Researcher: The target is a PqqD family peptide modification chaperone from a Myxococcales bacterium: MSDSPVPIPVPGSRVVSRVIDGRALLLDAGQDRIERLNDVGSFIWGLIRERRHGADALAAAVVAEFEVAEAEARADVQAFLDELEARGMVRYA

The starting nanobody, numbered sequentially along its chain, is: EVQLVESGGGLVQAGGSLRLSCVASGIIVGRNTLAWYRQPPGNERDWVATIRRLSSIDADSVKGRFTVSRDNAKNTLYLQMNSLEPEDTATYYCWDQNNKIWGQGTLVTVSS

Predicted structure:
Amino acid sequence: MSDSPVPIPVPGSRVVSRVIDGRALLLDAGQDRIERLNDVGSFIWGLIRERRHGADALAAAVVAEFEVAEAEARADVQAFLDELEARGMVRYA
Amino acid sequence: EVQLVESGGGLVQAGGSLRLSCVASGIIVGRNTLAWYRQPPGNERDWVATIRRLSSIDADSVKGRFTVSRDNAKNTLYLQMNSLEPEDTATYYCWDQNNKIWGQGTLVTVSS
Repeated sequence: MSDSPVPIPVPGSRVVSRVIDGRALLLDAGQDRIERLNDVGSFIWGLIRERRHGADALAAAVVAEFEVAEAEARADVQAFLDELEARGMVRYA
Repeated sequence: EVQLVESGGGLVQAGGSLRLSCVASGIIVGRNTLAWYRQPPGNERDWVATIRRLSSIDADSVKGRFTVSRDNAKNTLYLQMNSLEPEDTATYYCWDQNNKIWGQGTLVTVSS
């Protein structure tokens, strides 16, 4: 058992999403605005929907899928999560 | 010292295009989280797009007419604006999320 829980980002409670042509579109039901993610963001979002991946796990997946440096993936994932959280697209369970 | 300097704004007819630039110093554009915001006259700043090294997010309120990009060799962030409408009239700002620094803004006026 882990000594401390790792924060797990999950979709916001009112967020719906659809993937069209490899890009995720996110809609917060409380807003009439859609946000479009690029291919990397869409990949991360797919894992967020599984509701079991902390930021380190998301970064590792990005490294494996896109063949980028771990430090770059880690920084990108964290900033991406922070931005989505600030707009209610992500919350922490 | 981190500085962001926007340029490329001006008066343009509806249906036209403009490309805004944000030249940065004191940061590496290819590494930081950068964004474009706009402030229509008499209104609050409104998010337009965010770019990071890998991921990006666009607000669909601009209906796919605007594209954020960067040129790492010139340390410059761009906003390509097409099919401009009068409601796009605003002061456009570059934002560096990592340092919490705004540029001074560049005014875009779209006439009908």

Modeller: All structures and binding effects here are computed, not measured.

Researcher: Does changing the binder's serine 55 to glutamate and isoleucine 57 to threonine, both in CDR2, weaken or strengthen predicted binding?

Modeller: It weakens it greatly, leaving no reliable pose. Ser55 hydrogen-bonded to the target's Asp76, which might repel a glutamate. Ile57 lay against the target's Leu37, Phe80 and Leu84, a greasy surface less suited to threonine. Either substitution could be responsible.

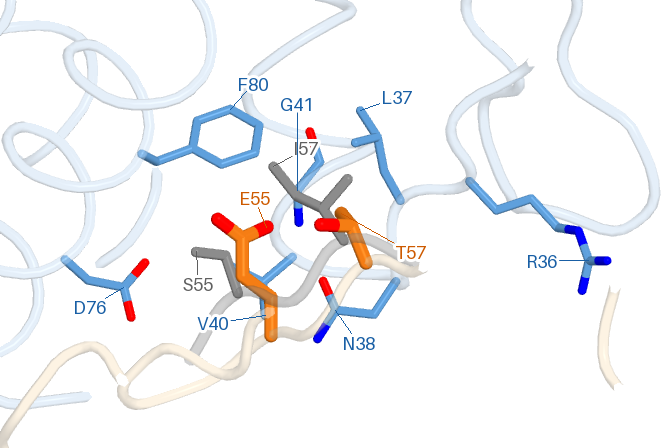
Glu55 and Thr57 overlaid on the earlier pose near Asp76, Leu37 and Phe80, with old side chains gray, new ones orange and target residues blue. Each close-up shows one of several predicted models, with close polar atoms joined by dashes; some don't hold up in repeat predictions, and the text doesn't count them.

Researcher: Characterise the outcome of arginine 52 to valine with serine 55 to methionine.

Modeller: Much improved predicted binding, making this the reference that later steps build on. Val52 gives up a salt bridge to the target's Glu83 but still touches Ala79. Met55 trades hydrogen bonds to Asp76 for packing that extends to Val40, Gly41 and Ile44. Filling that hydrophobic pocket plausibly helps, though neither substitution is isolated.

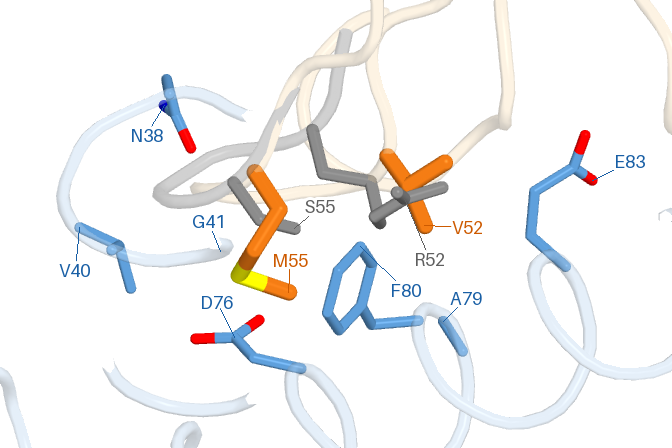
Val52 and Met55 with the target's Val40, Ala79, Phe80 and Glu83.

Researcher: Does glutamine 97 to glutamate, in CDR3, hurt or help?

Modeller: Neither, as modelled, so the reference stays. A hydrogen bond to the target's Glu83 disappears, suggesting it contributes little.

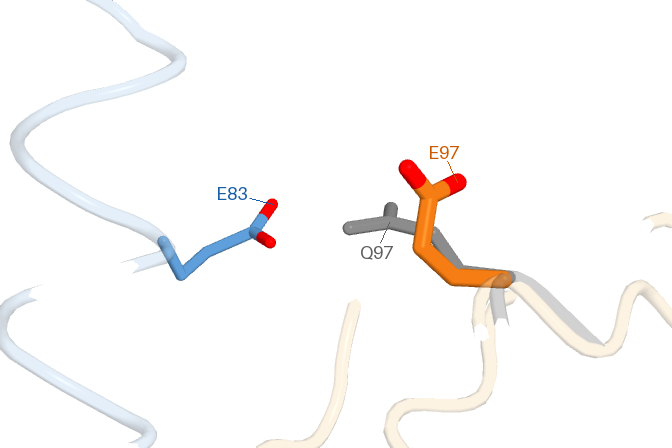
Glutamine 97 to glutamate beside the target's Glu83.

Researcher: Does methionine 55 to leucine weaken or strengthen binding?

Modeller: It sharply weakens predicted binding. Leucine still touches the target's Val40, Gly41, Asp76 and Phe80 but misses Ile44. Methionine's longer, unbranched chain probably fits the pocket better.

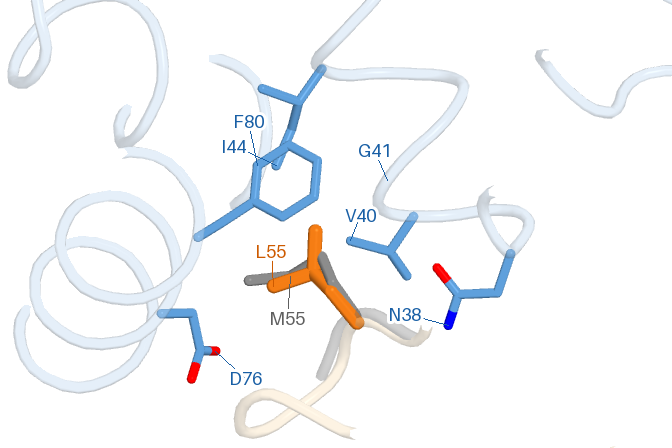
Leu55 among the target's Val40, Gly41, Ile44 and Phe80.

Researcher: What is the outcome of serine 56 to tyrosine?

Modeller: Impaired binding is predicted. Both residues touch the target's Asn38 and hydrogen-bond to it through their backbone, so the contacts don't explain the loss. The ring may be too bulky.

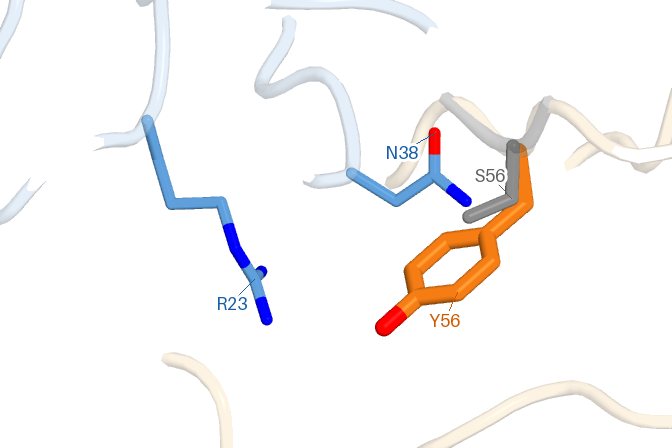
Tyr56 near the target's Arg23 and Asn38.

Researcher: Does threonine 33 to histidine, in CDR1, hurt or help alongside methionine 55 to leucine?

Modeller: The pair hurts predicted binding badly. His33, like threonine, only grazes the target. Leu55 reaches the target's Ile44 this time but loses Gly41 and Asp76. Leucine alone was already costly, and histidine doesn't rescue it.

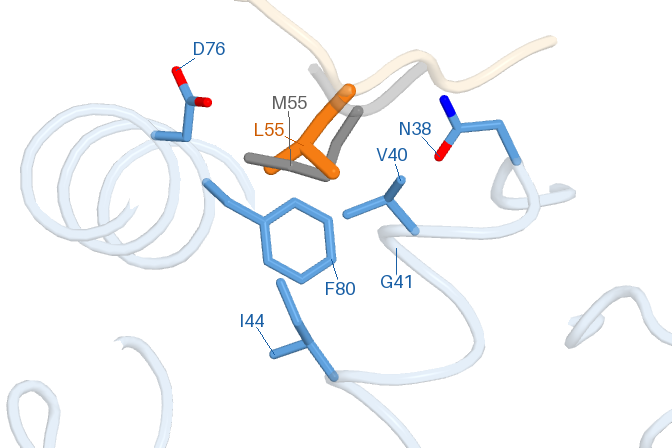
Leu55 with the target's Val40, Ile44 and Phe80.

Researcher: Take valine 52 to histidine, arginine 53 to histidine, isoleucine 57 to leucine and aspartate 58 to valine. Weaker or stronger?

Modeller: Far weaker in the prediction, with no dependable placement. Arg53 had salt bridges to the target's Glu72 and Asp76, and Asp58 to its Arg23 and Arg36. Removing both charges while reshaping two packing residues may be too much, but blame can't be assigned.

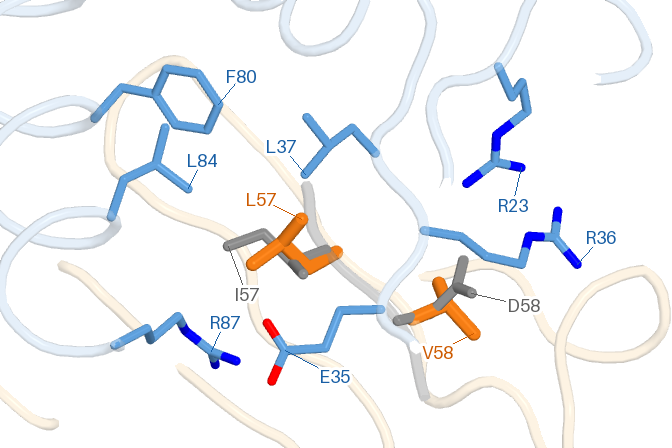
Leu57 and Val58 superposed on the earlier pose, near the target's Arg23, Arg36, Leu37 and Phe80.

Researcher: Characterise serine 56 to threonine.

Modeller: Improved predicted binding, and the new reference. Contacts with the target's Asn38 are unchanged. Threonine's branched side chain favors an extended backbone, so it may steady the stretch that pairs with the target.

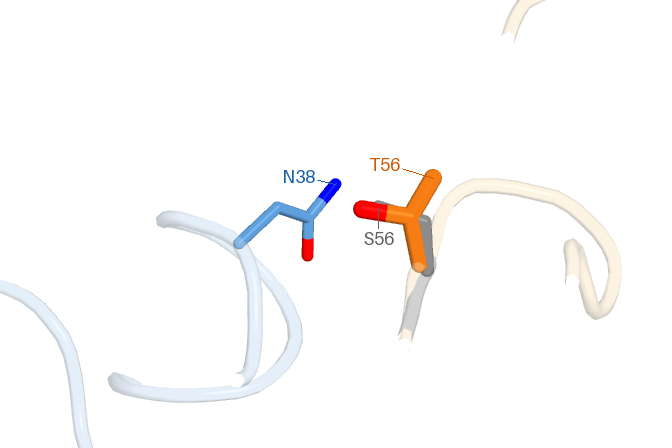
Thr56 beside the target's Asn38.

Researcher: Does isoleucine 57 to tryptophan hurt or help?

Modeller: It is predicted to hurt considerably. Tryptophan keeps isoleucine's contacts with the target's Glu35, Leu37, Phe80 and Arg87, and adds Glu83. Touching more needn't mean fitting better: the large ring probably crowds this space between strand and helix.

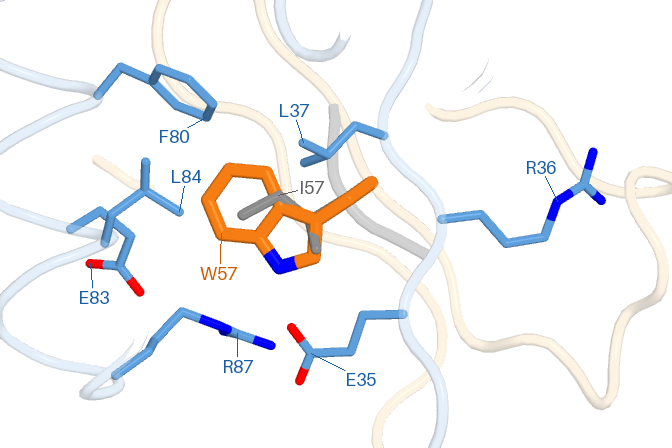
Trp57 among the target's Leu37, Phe80, Glu83 and Arg87.

Researcher: Does arginine 53 to isoleucine weaken or strengthen binding?

Modeller: It weakens modelled binding greatly. The salt bridges to the target's Glu72 and Asp76 go, as does packing against Ala75. Isoleucine merely touches Asp76, and this acidic helix face apparently prefers a positive partner.

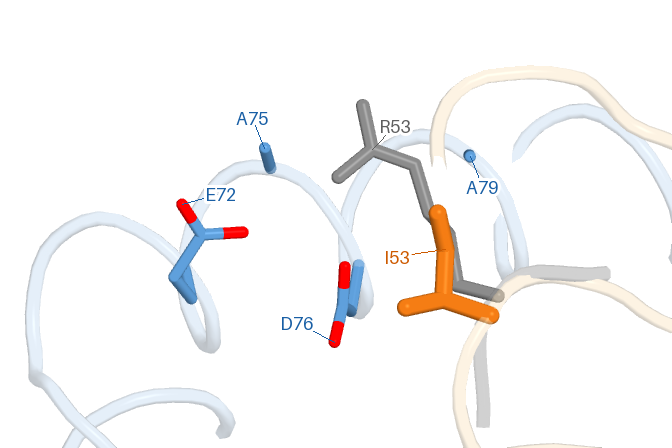
Ile53 facing the target's Glu72, Ala75 and Asp76.

Researcher: What comes of threonine 33 to methionine with leucine 54 to isoleucine?

Modeller: Heavily impaired binding is expected. Met33 now rests against the target's Glu83. Ile54 keeps Val68 and gains Val40 but loses Asp76, while the binder's Arg53 leaves Ala75. Branching near the backbone might distort CDR2, though Met33 could equally be the cause.

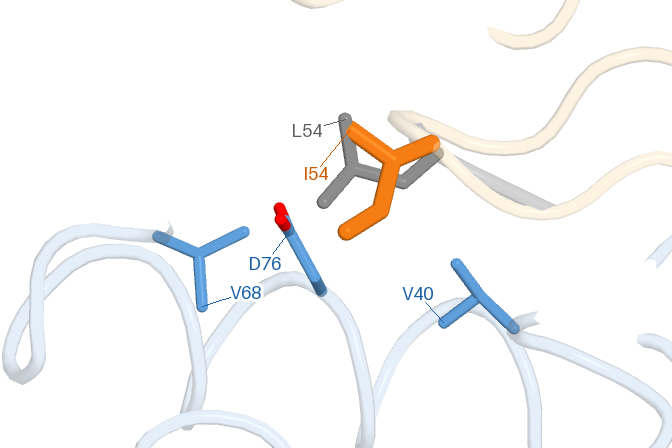
Ile54 near the target's Val40, Val68 and Asp76.

Researcher: Does arginine 31 to isoleucine, in CDR1, hurt or help?

Modeller: Neither, by the prediction, so it isn't kept. Neither residue holds a lasting contact with the target. The binder's Arg53 loses its bridge to Glu72, apparently at little cost.

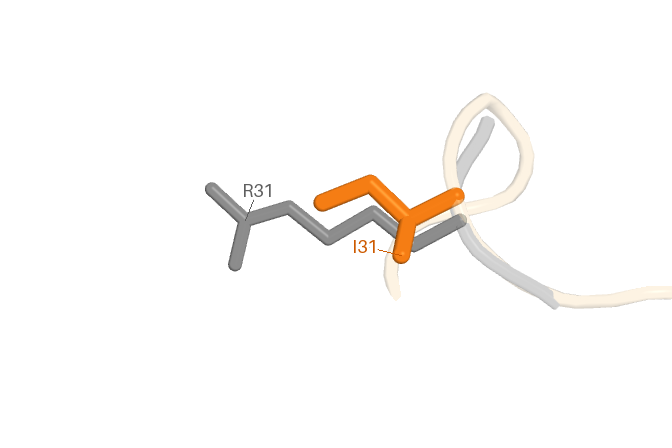
Arginine 31 to isoleucine, with no target residue close enough to draw.

Researcher: Now combine arginine 31 to isoleucine, leucine 54 to arginine, glutamine 97 to glutamate and lysine 100 to asparagine. Weaker or stronger?

Modeller: Stronger, as computed, and all four enter the reference. Arg54 keeps leucine's contacts, adds the target's Val40 and forms a salt bridge with Asp76. Ile31 and Asn100 have no stable target contact, and Glu97 sits near the like-charged Glu83. Ile31 and Glu97 were each neutral earlier, so Arg54 is the likeliest contributor, though it isn't isolated.

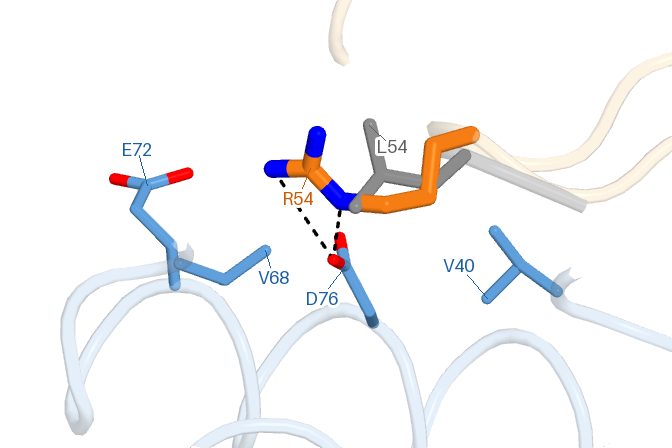
Arg54 with the target's Val40, Val68, Glu72 and Asp76.

Researcher: Characterise valine 52 to phenylalanine with methionine 55 to serine.

Modeller: Severely impaired predicted binding, and the pose becomes uncertain. Serine would vacate the pocket Met55 filled, while phenylalanine may be too large where Val52 met the target's Ala79 and Phe80.

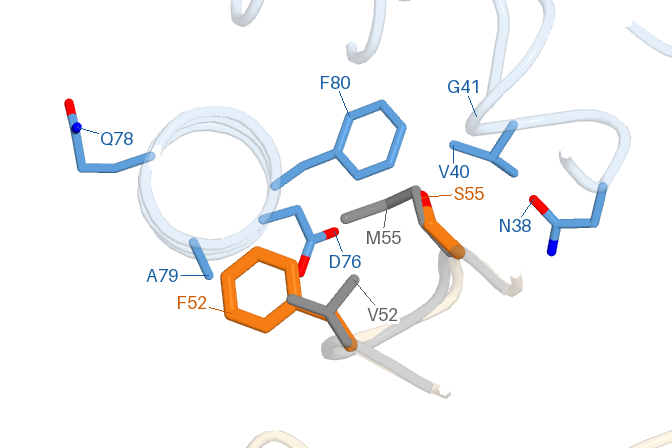
Phe52 and Ser55 placed on the earlier pose, near the target's Val40, Ala79 and Phe80.

Researcher: Do arginine 53 to tyrosine, threonine 56 to isoleucine, isoleucine 57 to valine and aspartate 58 to asparagine together hurt or help?

Modeller: They hurt greatly in the model, which settles on no trustworthy arrangement. Tyrosine lacks Arg53's charge for the target's Glu72 and Asp76, and valine offers less to Leu37 and Phe80. Their shares can't be separated from the other substitutions'.

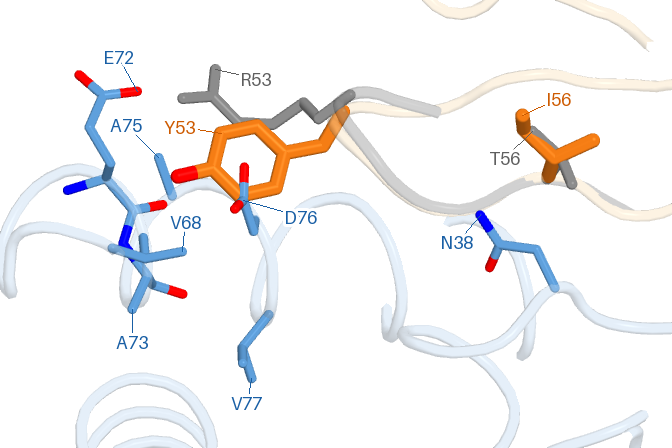
Tyr53 and Ile56 overlaid on the earlier pose, near the target's Asn38, Glu72 and Asp76.

Researcher: Does arginine 53 to lysine with alanine 59 to leucine weaken or strengthen binding?

Modeller: Neither; predicted binding is steady and the reference stands. Lys53 touches the target's Asp76 and Ala79 without arginine's salt bridges, but the binder's Arg54 picks up Glu72, perhaps compensating. Leu59 meets the target's Arg33, where alanine only brushed Ile34.

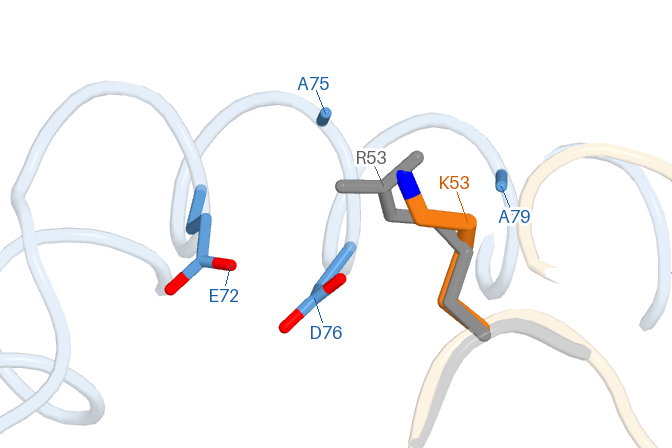
Lys53 facing the target's Glu72, Asp76 and Ala79.

Researcher: What is the outcome of threonine 56 to isoleucine with aspartate 58 to glutamate?

Modeller: Essentially unchanged predicted binding, so neither is kept. Backbone hydrogen bonds to the target's Asn38 and Arg36 survive, and Glu58 adds packing against Arg36. Isoleucine branches like threonine, consistent with shape mattering more at 56 than a hydroxyl.

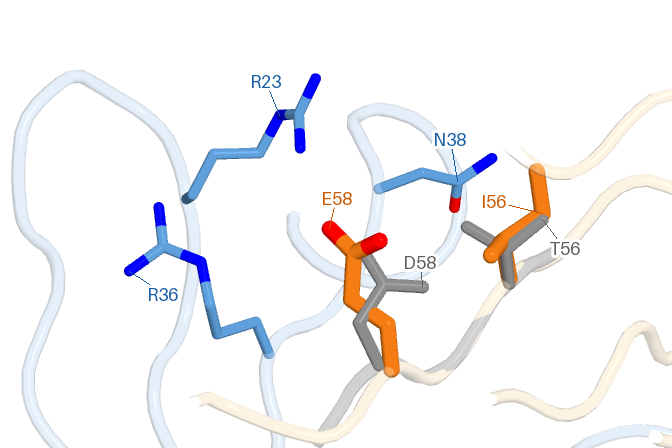
Ile56 and Glu58 with the target's Arg23, Arg36 and Asn38.

Researcher: Does threonine 50 to isoleucine with arginine 54 to lysine hurt or help?

Modeller: It hurts predicted binding substantially. Ile50 loses threonine's hydrogen bond to the target's Arg87, which the binder's Ile57 also stops touching. Lys54 bridges to Glu72 and Asp76 but leaves Val40 and Val68. Either loss could matter, and the extra salt bridge doesn't make up for them.

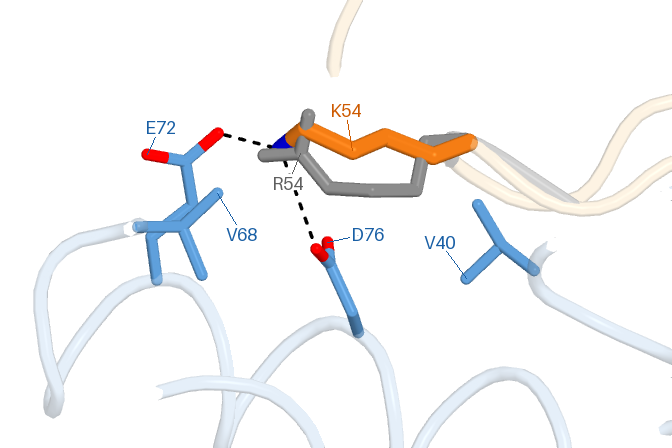
Lys54 near the target's Val40, Val68, Glu72 and Asp76.

Researcher: Which design is best overall?

Modeller: The one carrying Ile31, Val52, Arg54, Met55, Thr56, Glu97 and Asn100. It has a confidently modelled interface and is predicted to bind far better than the start: EVQLVESGGGLVQAGGSLRLSCVASGIIVGINTLAWYRQPPGNERDWVATIVRRMTIDADSVKGRFTVSRDNAKNTLYLQMNSLEPEDTATYYCWDENNNIWGQGTLVTVSS

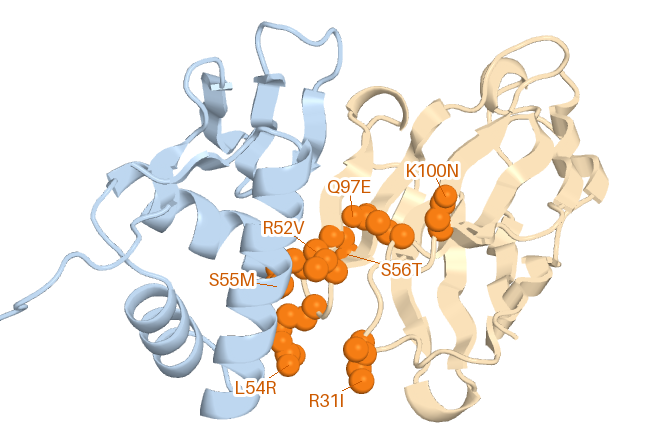
The final complex, target pale blue and binder pale orange, with side chains that differ from the start as orange spheres.

Researcher: What does this target want from a binder?

Modeller: The predictions favor an interface carried by CDR2. They favor methionine at 55, in the pocket formed by the target's Val40, Gly41, Ile44 and Phe80, and isoleucine at 57 against Leu37 and Phe80. Positive side chains at 53 and 54 suit the target's Glu72 and Asp76, with Arg54 also packing against Val40 and Val68.

The binder's backbone at 56, 58 and 60 pairs with the target's Asn38, Arg36 and Ile34, and a compact branched residue suits 56. Val52 and the hydrogen bond from Thr50 to the target's Arg87 are worth retaining, though neither is tested alone. The predictions argue against leucine at 55, large rings at 56 or 57, and replacing the charge at 53 with a hydrophobic side chain.